Student: The target is the phycobilisome degradation protein NblA from Chamaesiphon: MNQSTTVSPSVLRLIWKSVLEFNYQILLSLPDRDLSEAIAQKVKERIVLAPDEAQRLDDYVASKLLLIRDLAIVN

The starting design is an antibody Fv: VH: QITLKESGPTLVKPTQTLTLTCTVSGFSPTNYPIHWIRQPPGKALEWLGVIGNNEPNHYNAAFMSRLTITKDNSKNQVVLTMNNMDPVDTATYYCARNDKDLSTLDYWGQGTLVTVSS VL: DIQMTQSPSSLSASVGDRVTITCKASQDILFFLAWYQQKPGKAPKLLIYDADIRDTGVPDRFSGSGYGTDFTFTISSLQPEDIATYFCQQYLFKRRTFGQGTKLEIK

How does it sit on the target?

Tutor: Every structure here, like every gain, loss or tie, is computed rather than measured. Numbering is sequential along each chain, and binder residues are marked VH or VL.

VL makes most of the contacts. VL Leu30, Phe31 and Phe32 gather around the target's helical Trp16. VL Asp50 and Asp52 form salt bridges with target Lys17 and Arg13, respectively, while VL Leu92 and Phe93 cover target Leu71. VH His58 and VL Lys94 hydrogen-bond to the target's terminal Asn75.

Student: What does VH Ser103 to Phe do in CDR-H3?

Tutor: It is predicted to improve binding. Serine has no lasting contact, whereas the ring lies against target Lys17 and Leu20, probably burying nonpolar surface. The VH Leu102 backbone also gains a hydrogen bond to target Lys17. This mutant becomes the parent sequence, the basis for further replacements and comparisons.

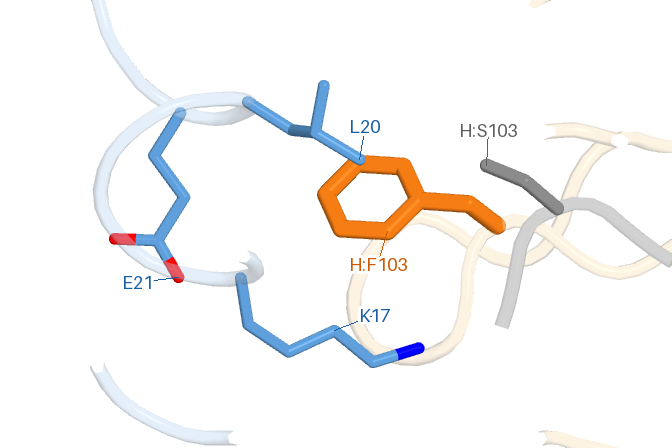
VH Ser103 to Phe, with the old side chain gray, the new one orange and target Lys17, Leu20 and Glu21 blue. The close-ups each come from a single predicted structure, whose polar contacts are dashed; only those that persist from model to model count as bonds in the text.

Student: What about VH Leu102 to Glu with VH Phe103 to Met?

Tutor: Predicted affinity decreases, so the parent sequence stays. The mutant cannot be placed reliably, leaving its contacts unknown. Flexible methionine may cover target Lys17 and Leu20 less well than the ring, but the two effects cannot be separated.

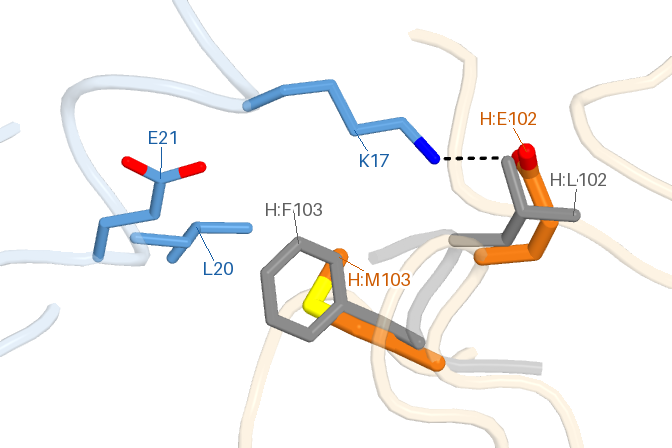
VH Leu102 to Glu and Phe103 to Met, with target Lys17, Leu20 and Glu21.

Student: And VH His58 to Asn in CDR-H2, with VL Arg95 to Phe in CDR-L3?

Tutor: The pair is predicted to impair binding. In the parent sequence, the histidine hydrogen-bonds to the backbone of target Asn75, which the arginine grazes. No dependable arrangement emerges for the mutant; a shorter amide and a nonpolar ring may suit this polar terminus poorly.

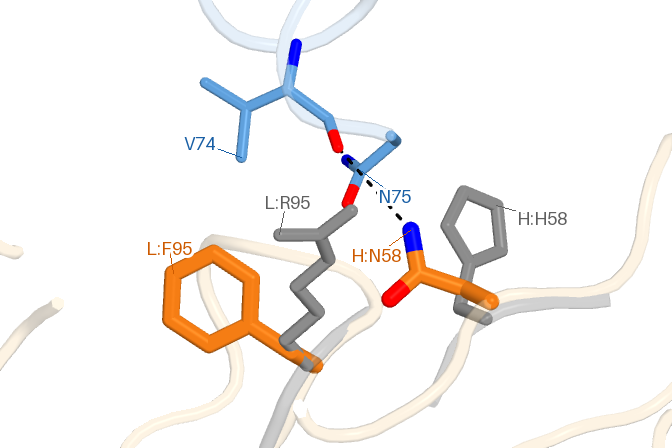
VH His58 to Asn and VL Arg95 to Phe, with target Val74 and Asn75.

Student: How does VH Glu55 to Val fare with VL Asp52 to Tyr?

Tutor: Predicted affinity decreases sharply. VH Glu55, in CDR-H2, has no stable target partner here, but VL Asp52, in CDR-L2, pairs with target Arg13. Removing that charge is a plausible cause, although the mutant's placement is uncertain.

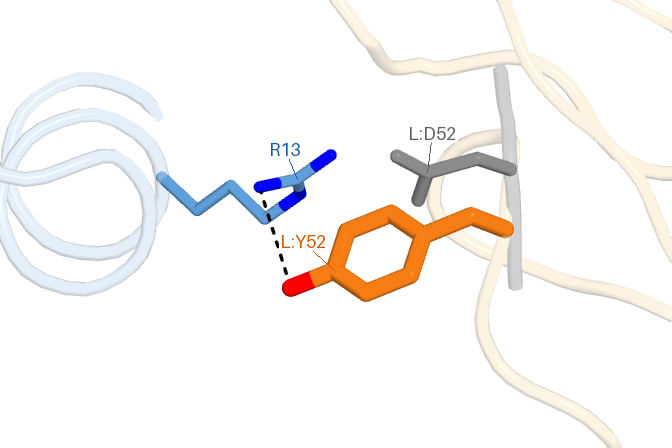
VL Asp52 to Tyr beside target Arg13.

Student: What follows from VL Leu33 to Val and VL Ile53 to Leu?

Tutor: Predicted affinity increases, and both join the parent sequence. VL position 33, in CDR-L1, makes no persistent target contact either way, and position 53, in CDR-L2, rests on target Arg13 before and after. The contacts do not explain the gain.

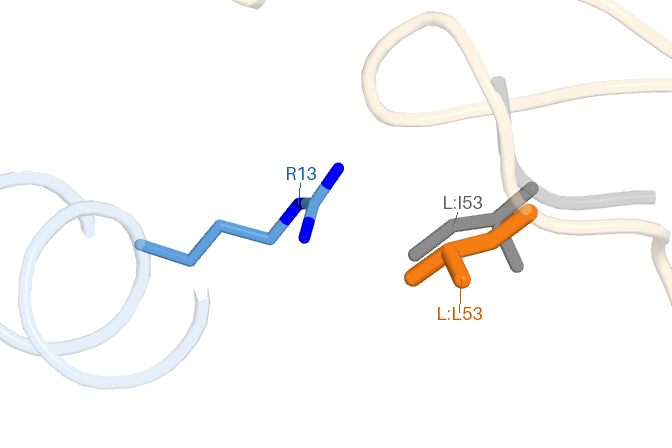
VL Ile53 to Leu beside target Arg13.

Student: And VL Phe32 to Ser with VL Asp50 to Gln?

Tutor: This is predicted to impair binding severely, and no trustworthy complex emerges. Serine lacks the ring that covers target Trp16, Lys17 and Leu20, while neutral glutamine cannot keep the salt bridge to target Lys17. Either loss could matter.

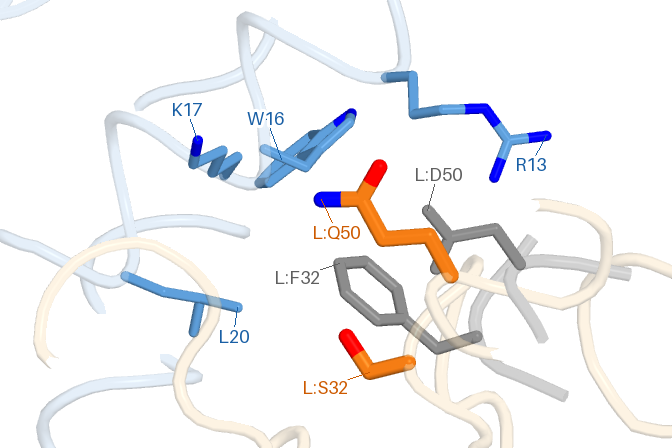
VL Phe32 to Ser and Asp50 to Gln, with target Arg13, Trp16, Lys17 and Leu20.

Student: What about VH Asn53 to Tyr with VL Phe93 to Tyr?

Tutor: Predicted affinity is essentially unchanged, so the parent sequence stands. In CDR-L3, VL Tyr93 keeps the ring's contacts with target Leu71 and Val74 and adds a hydrogen bond to target Asp70. VH position 53, in CDR-H2, stays unengaged. An extra hydrogen bond need not bring a net gain.

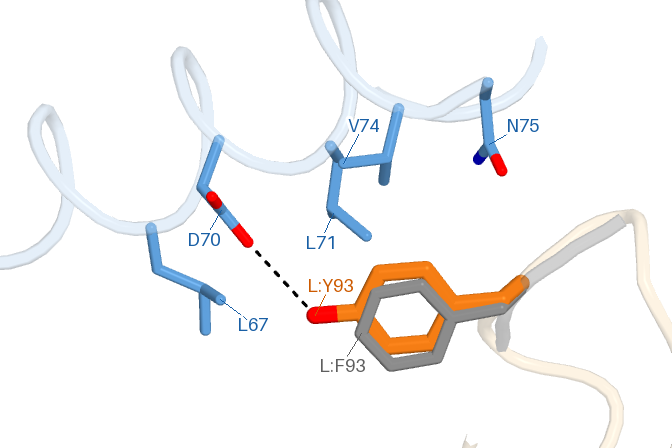
VL Phe93 to Tyr, with target Asp70, Leu71 and Val74.

Student: Suppose VL Phe93 to Tyr comes with VH Gly52 to Glu instead?

Tutor: That combination is predicted to improve binding, and both are carried forward. The tyrosine again bonds to target Asp70. VH Glu52 holds no contact itself, but nearby VH Asn54 and Glu55 now hydrogen-bond to target Asn23 and Tyr24, respectively. Replacing flexible glycine may settle CDR-H2 against this target loop.

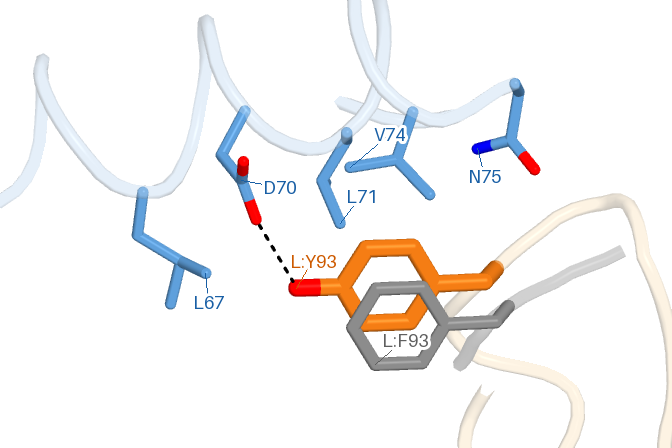
VL Phe93 to Tyr, with target Asp70, Leu71, Val74 and Asn75.

Student: What do VH Glu55 to Asp and VH Phe103 to Leu do?

Tutor: They bring a large decrease in predicted affinity. The shorter acid only brushes target Asn23 and loses target Tyr24, while leucine keeps target Leu20 but not Lys17. The hydrogen bonds from VH Asn54 and VL Tyr93 also disappear. Neither replacement can be blamed alone.

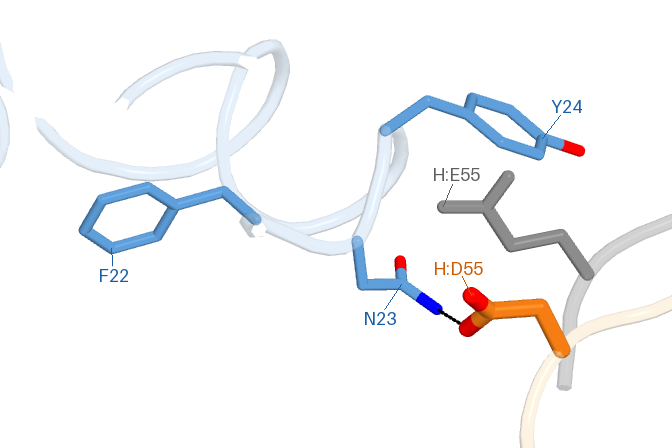
VH Glu55 to Asp, with target Phe22, Asn23 and Tyr24.

Student: And VL Phe31 to Asp by itself?

Tutor: It is predicted to impair binding greatly. This CDR-L1 ring lies across target Leu12, Arg13 and Trp16. The mutant has no reliable placement, but a small charged group presumably cannot replace that packing, even near an arginine.

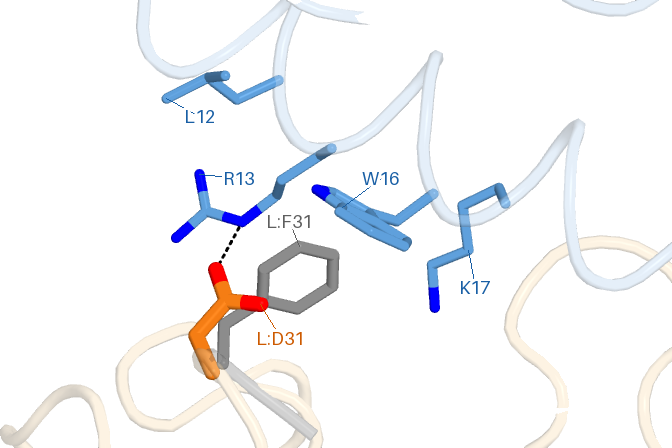
VL Phe31 to Asp, with target Leu12, Arg13, Trp16 and Lys17.

Student: How about VH Asn57 to Lys with VH Asp106 to Ala?

Tutor: Predicted affinity decreases steeply. Neither position, in CDR-H2 and CDR-H3 respectively, steadily touches the target before or after. Yet VH Asn54 and Glu55 lose their hydrogen bonds to target Asn23 and Tyr24, suggesting an indirect effect on loop shape.

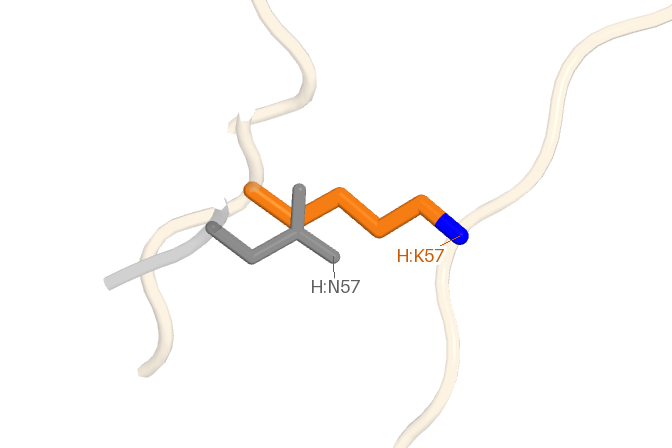
VH Asn57 to Lys, with no target residue near enough to draw.

Student: What happens with VH Glu55 to Asp and VH Leu102 to Glu?

Tutor: Predicted affinity increases, making this the parent sequence. VH Asp55 keeps the contacts with target Asn23 and Tyr24 and adds a hydrogen bond to the former. VH Glu102 retains the backbone bond to target Lys17 and adds a salt bridge. Both replacements appear earlier in poorer mutants lacking VH Phe103, which suggests that losing the ring matters there.

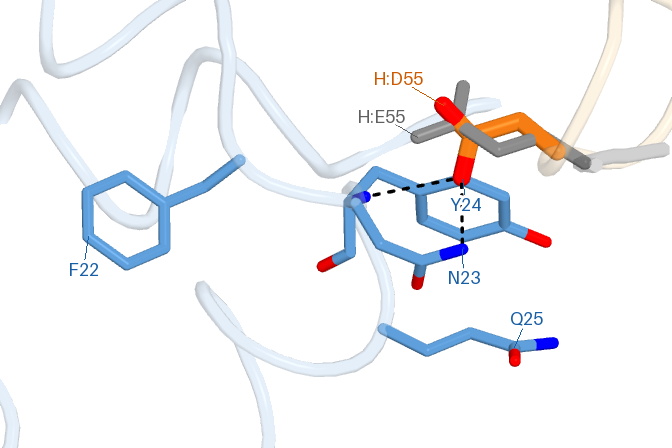
VH Glu55 to Asp, with target Asn23, Tyr24 and Gln25.

Student: And VH Thr30 to Ala with VH Pro56 to Asp?

Tutor: These are predicted to impair binding strongly. VH position 30, in CDR-H1, stays unengaged. The proline rests on target Tyr24, whereas aspartate does not, and neighboring VH Asp55 loses that tyrosine too. Proline's rigidity may support the loop, and renewed VL contacts with target Val74 and Asn75 apparently cannot compensate.

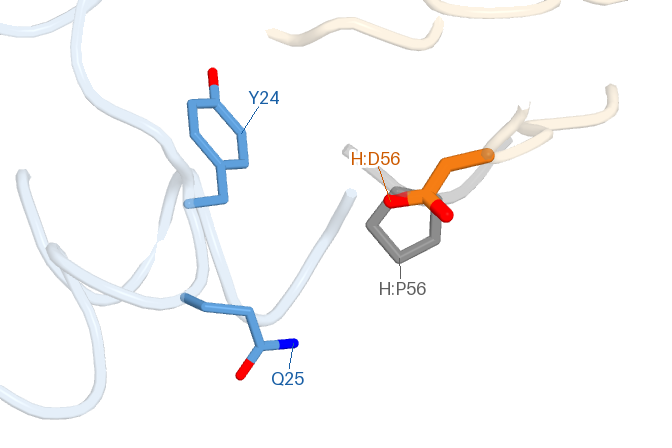
VH Pro56 to Asp, with target Tyr24 and Gln25.

Student: What about VH Asn53 to Asp with VH Asp101 to Thr?

Tutor: They are predicted to improve binding, and both enter the parent sequence. Direct contacts explain little: VH position 53 still has no steady partner, and VH position 101 still only skims target Lys17. VL Lys94 takes over from VH Pro56 against target Tyr24. Threonine might ease repulsion from target Glu21, which lies near VH Asp101 in an earlier parent sequence.

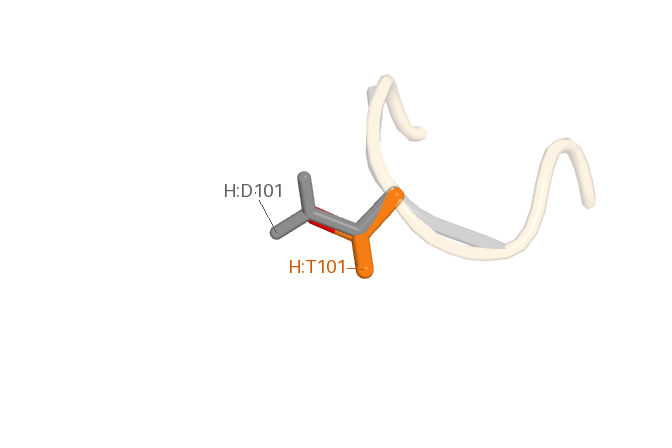
VH Asp101 to Thr, with no target residue within drawing range.

Student: How do VH Tyr59 to Ser and VL Tyr93 to Gly fare?

Tutor: Predicted affinity decreases greatly. VH position 59 hardly reaches target Asn75 either way. Glycine gives up the hydrogen bond to target Asp70 and most contact with target Leu71, and VH His58 leaves target Val74. The missing VL ring is the likelier cause, though it is not isolated.

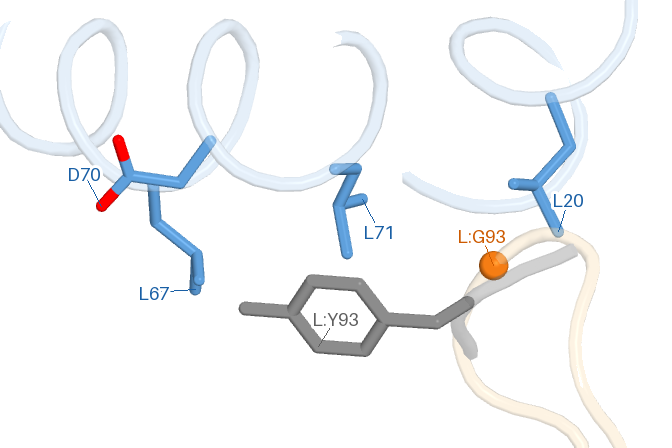
VL Tyr93 to Gly, with target Leu20, Asp70 and Leu71.

Student: What does VL Phe31 to Trp do?

Tutor: It is predicted to impair binding severely. Tryptophan still meets target Leu12, Arg13 and Trp16, but not Lys17. VH Glu102 also loses its salt bridge, and framework VL Tyr67 leaves target Leu12. The bulkier ring seems to disturb a close fit.

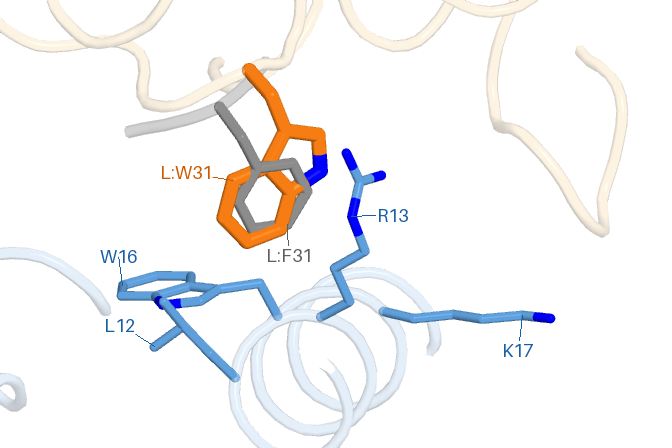
VL Phe31 to Trp, with target Leu12, Arg13, Trp16 and Lys17.

Student: And VL Phe31 to Arg with VL Leu53 to Ile?

Tutor: There is a large decrease in predicted affinity, and the binder sits differently. Arginine leaves the patch around target Trp16 and merely grazes target Leu30, while VL position 53 loses target Arg13. Repulsion from target Arg13 and Lys17 may compound the loss of the ring.

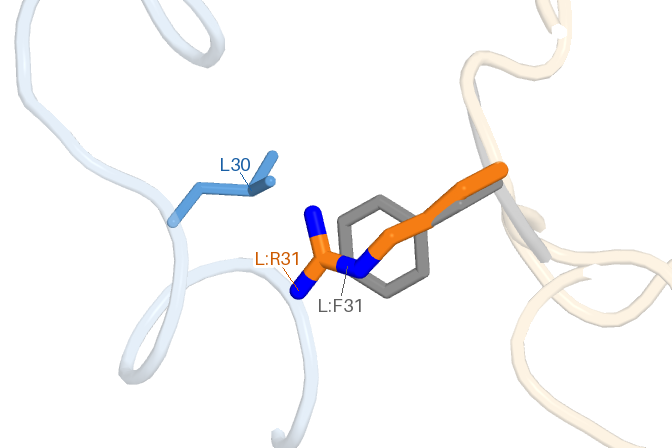
VL Phe31 to Arg near target Leu30, with the old binder overlaid on the new pose.

Student: What about VH Phe103 to Asn with VL Gln27 to Gly?

Tutor: Predicted affinity decreases sharply. The small polar asparagine keeps none of the ring's packing against target Lys17, Leu20 and Glu21, while VL position 27, in CDR-L1, remains unengaged. The binder shifts, gaining contacts at target Val74 and Asn75 as VH Asp55 loses target Tyr24. The ring probably helps anchor VH.

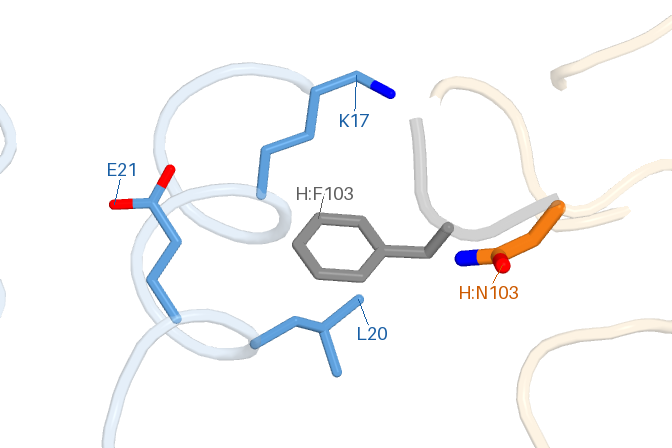
VH Phe103 to Asn, with target Lys17, Leu20 and Glu21.

Student: Which design comes out best overall?

Tutor: The current parent sequence: VH: QITLKESGPTLVKPTQTLTLTCTVSGFSPTNYPIHWIRQPPGKALEWLGVIEDNDPNHYNAAFMSRLTITKDNSKNQVVLTMNNMDPVDTATYYCARNDKTEFTLDYWGQGTLVTVSS VL: DIQMTQSPSSLSASVGDRVTITCKASQDILFFVAWYQQKPGKAPKLLIYDADLRDTGVPDRFSGSGYGTDFTFTISSLQPEDIATYFCQQYLYKRRTFGQGTKLEIK

It carries VH Gly52 to Glu, Asn53 to Asp, Glu55 to Asp, Asp101 to Thr, Leu102 to Glu and Ser103 to Phe, plus VL Leu33 to Val, Ile53 to Leu and Phe93 to Tyr. Its predicted binding is far better than the starting design's, and its interface is modelled with confidence.

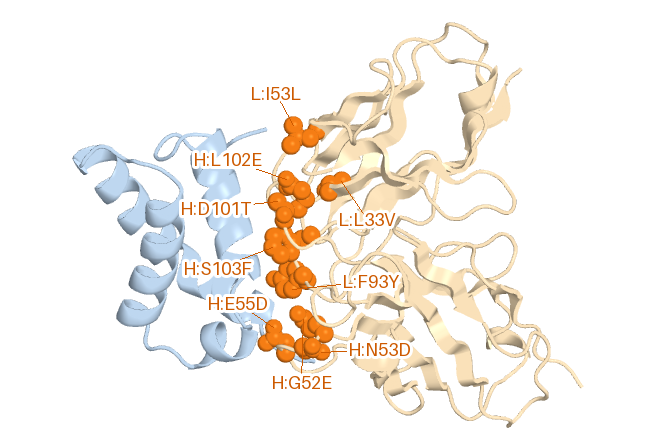
The whole final complex, with the target pale blue, the binder pale orange and side chains differing from the start as orange spheres.

Student: So what does this target want from a binder?

Tutor: The predictions favor phenylalanines at VL 31, VL 32 and VH 103, covering the target helix from Leu12 to Glu21. Single replacements support this at VL 31, where even tryptophan fits poorly, and at VH 103. Around those rings, they favor acids at VL 50, VL 52 and VH 102 to pair with target Arg13 and Lys17.

Toward the target's end, the favored design covers Leu71 with VL Leu92 and Tyr93, the latter also bonding to target Asp70, while VH His58 and VL Arg95 meet target Val74 and Asn75. At the target's Asn23 and Tyr24 loop, it offers hydrogen bonds from VH Asn54 and Asp55, probably supported by VH Glu52 and Pro56.

The predictions argue against shrinking or charging the central rings, removing the acids facing target Arg13 and Lys17, or pulling CDR-H2 off its target loop, which can happen even through residues with no steady target contact of their own.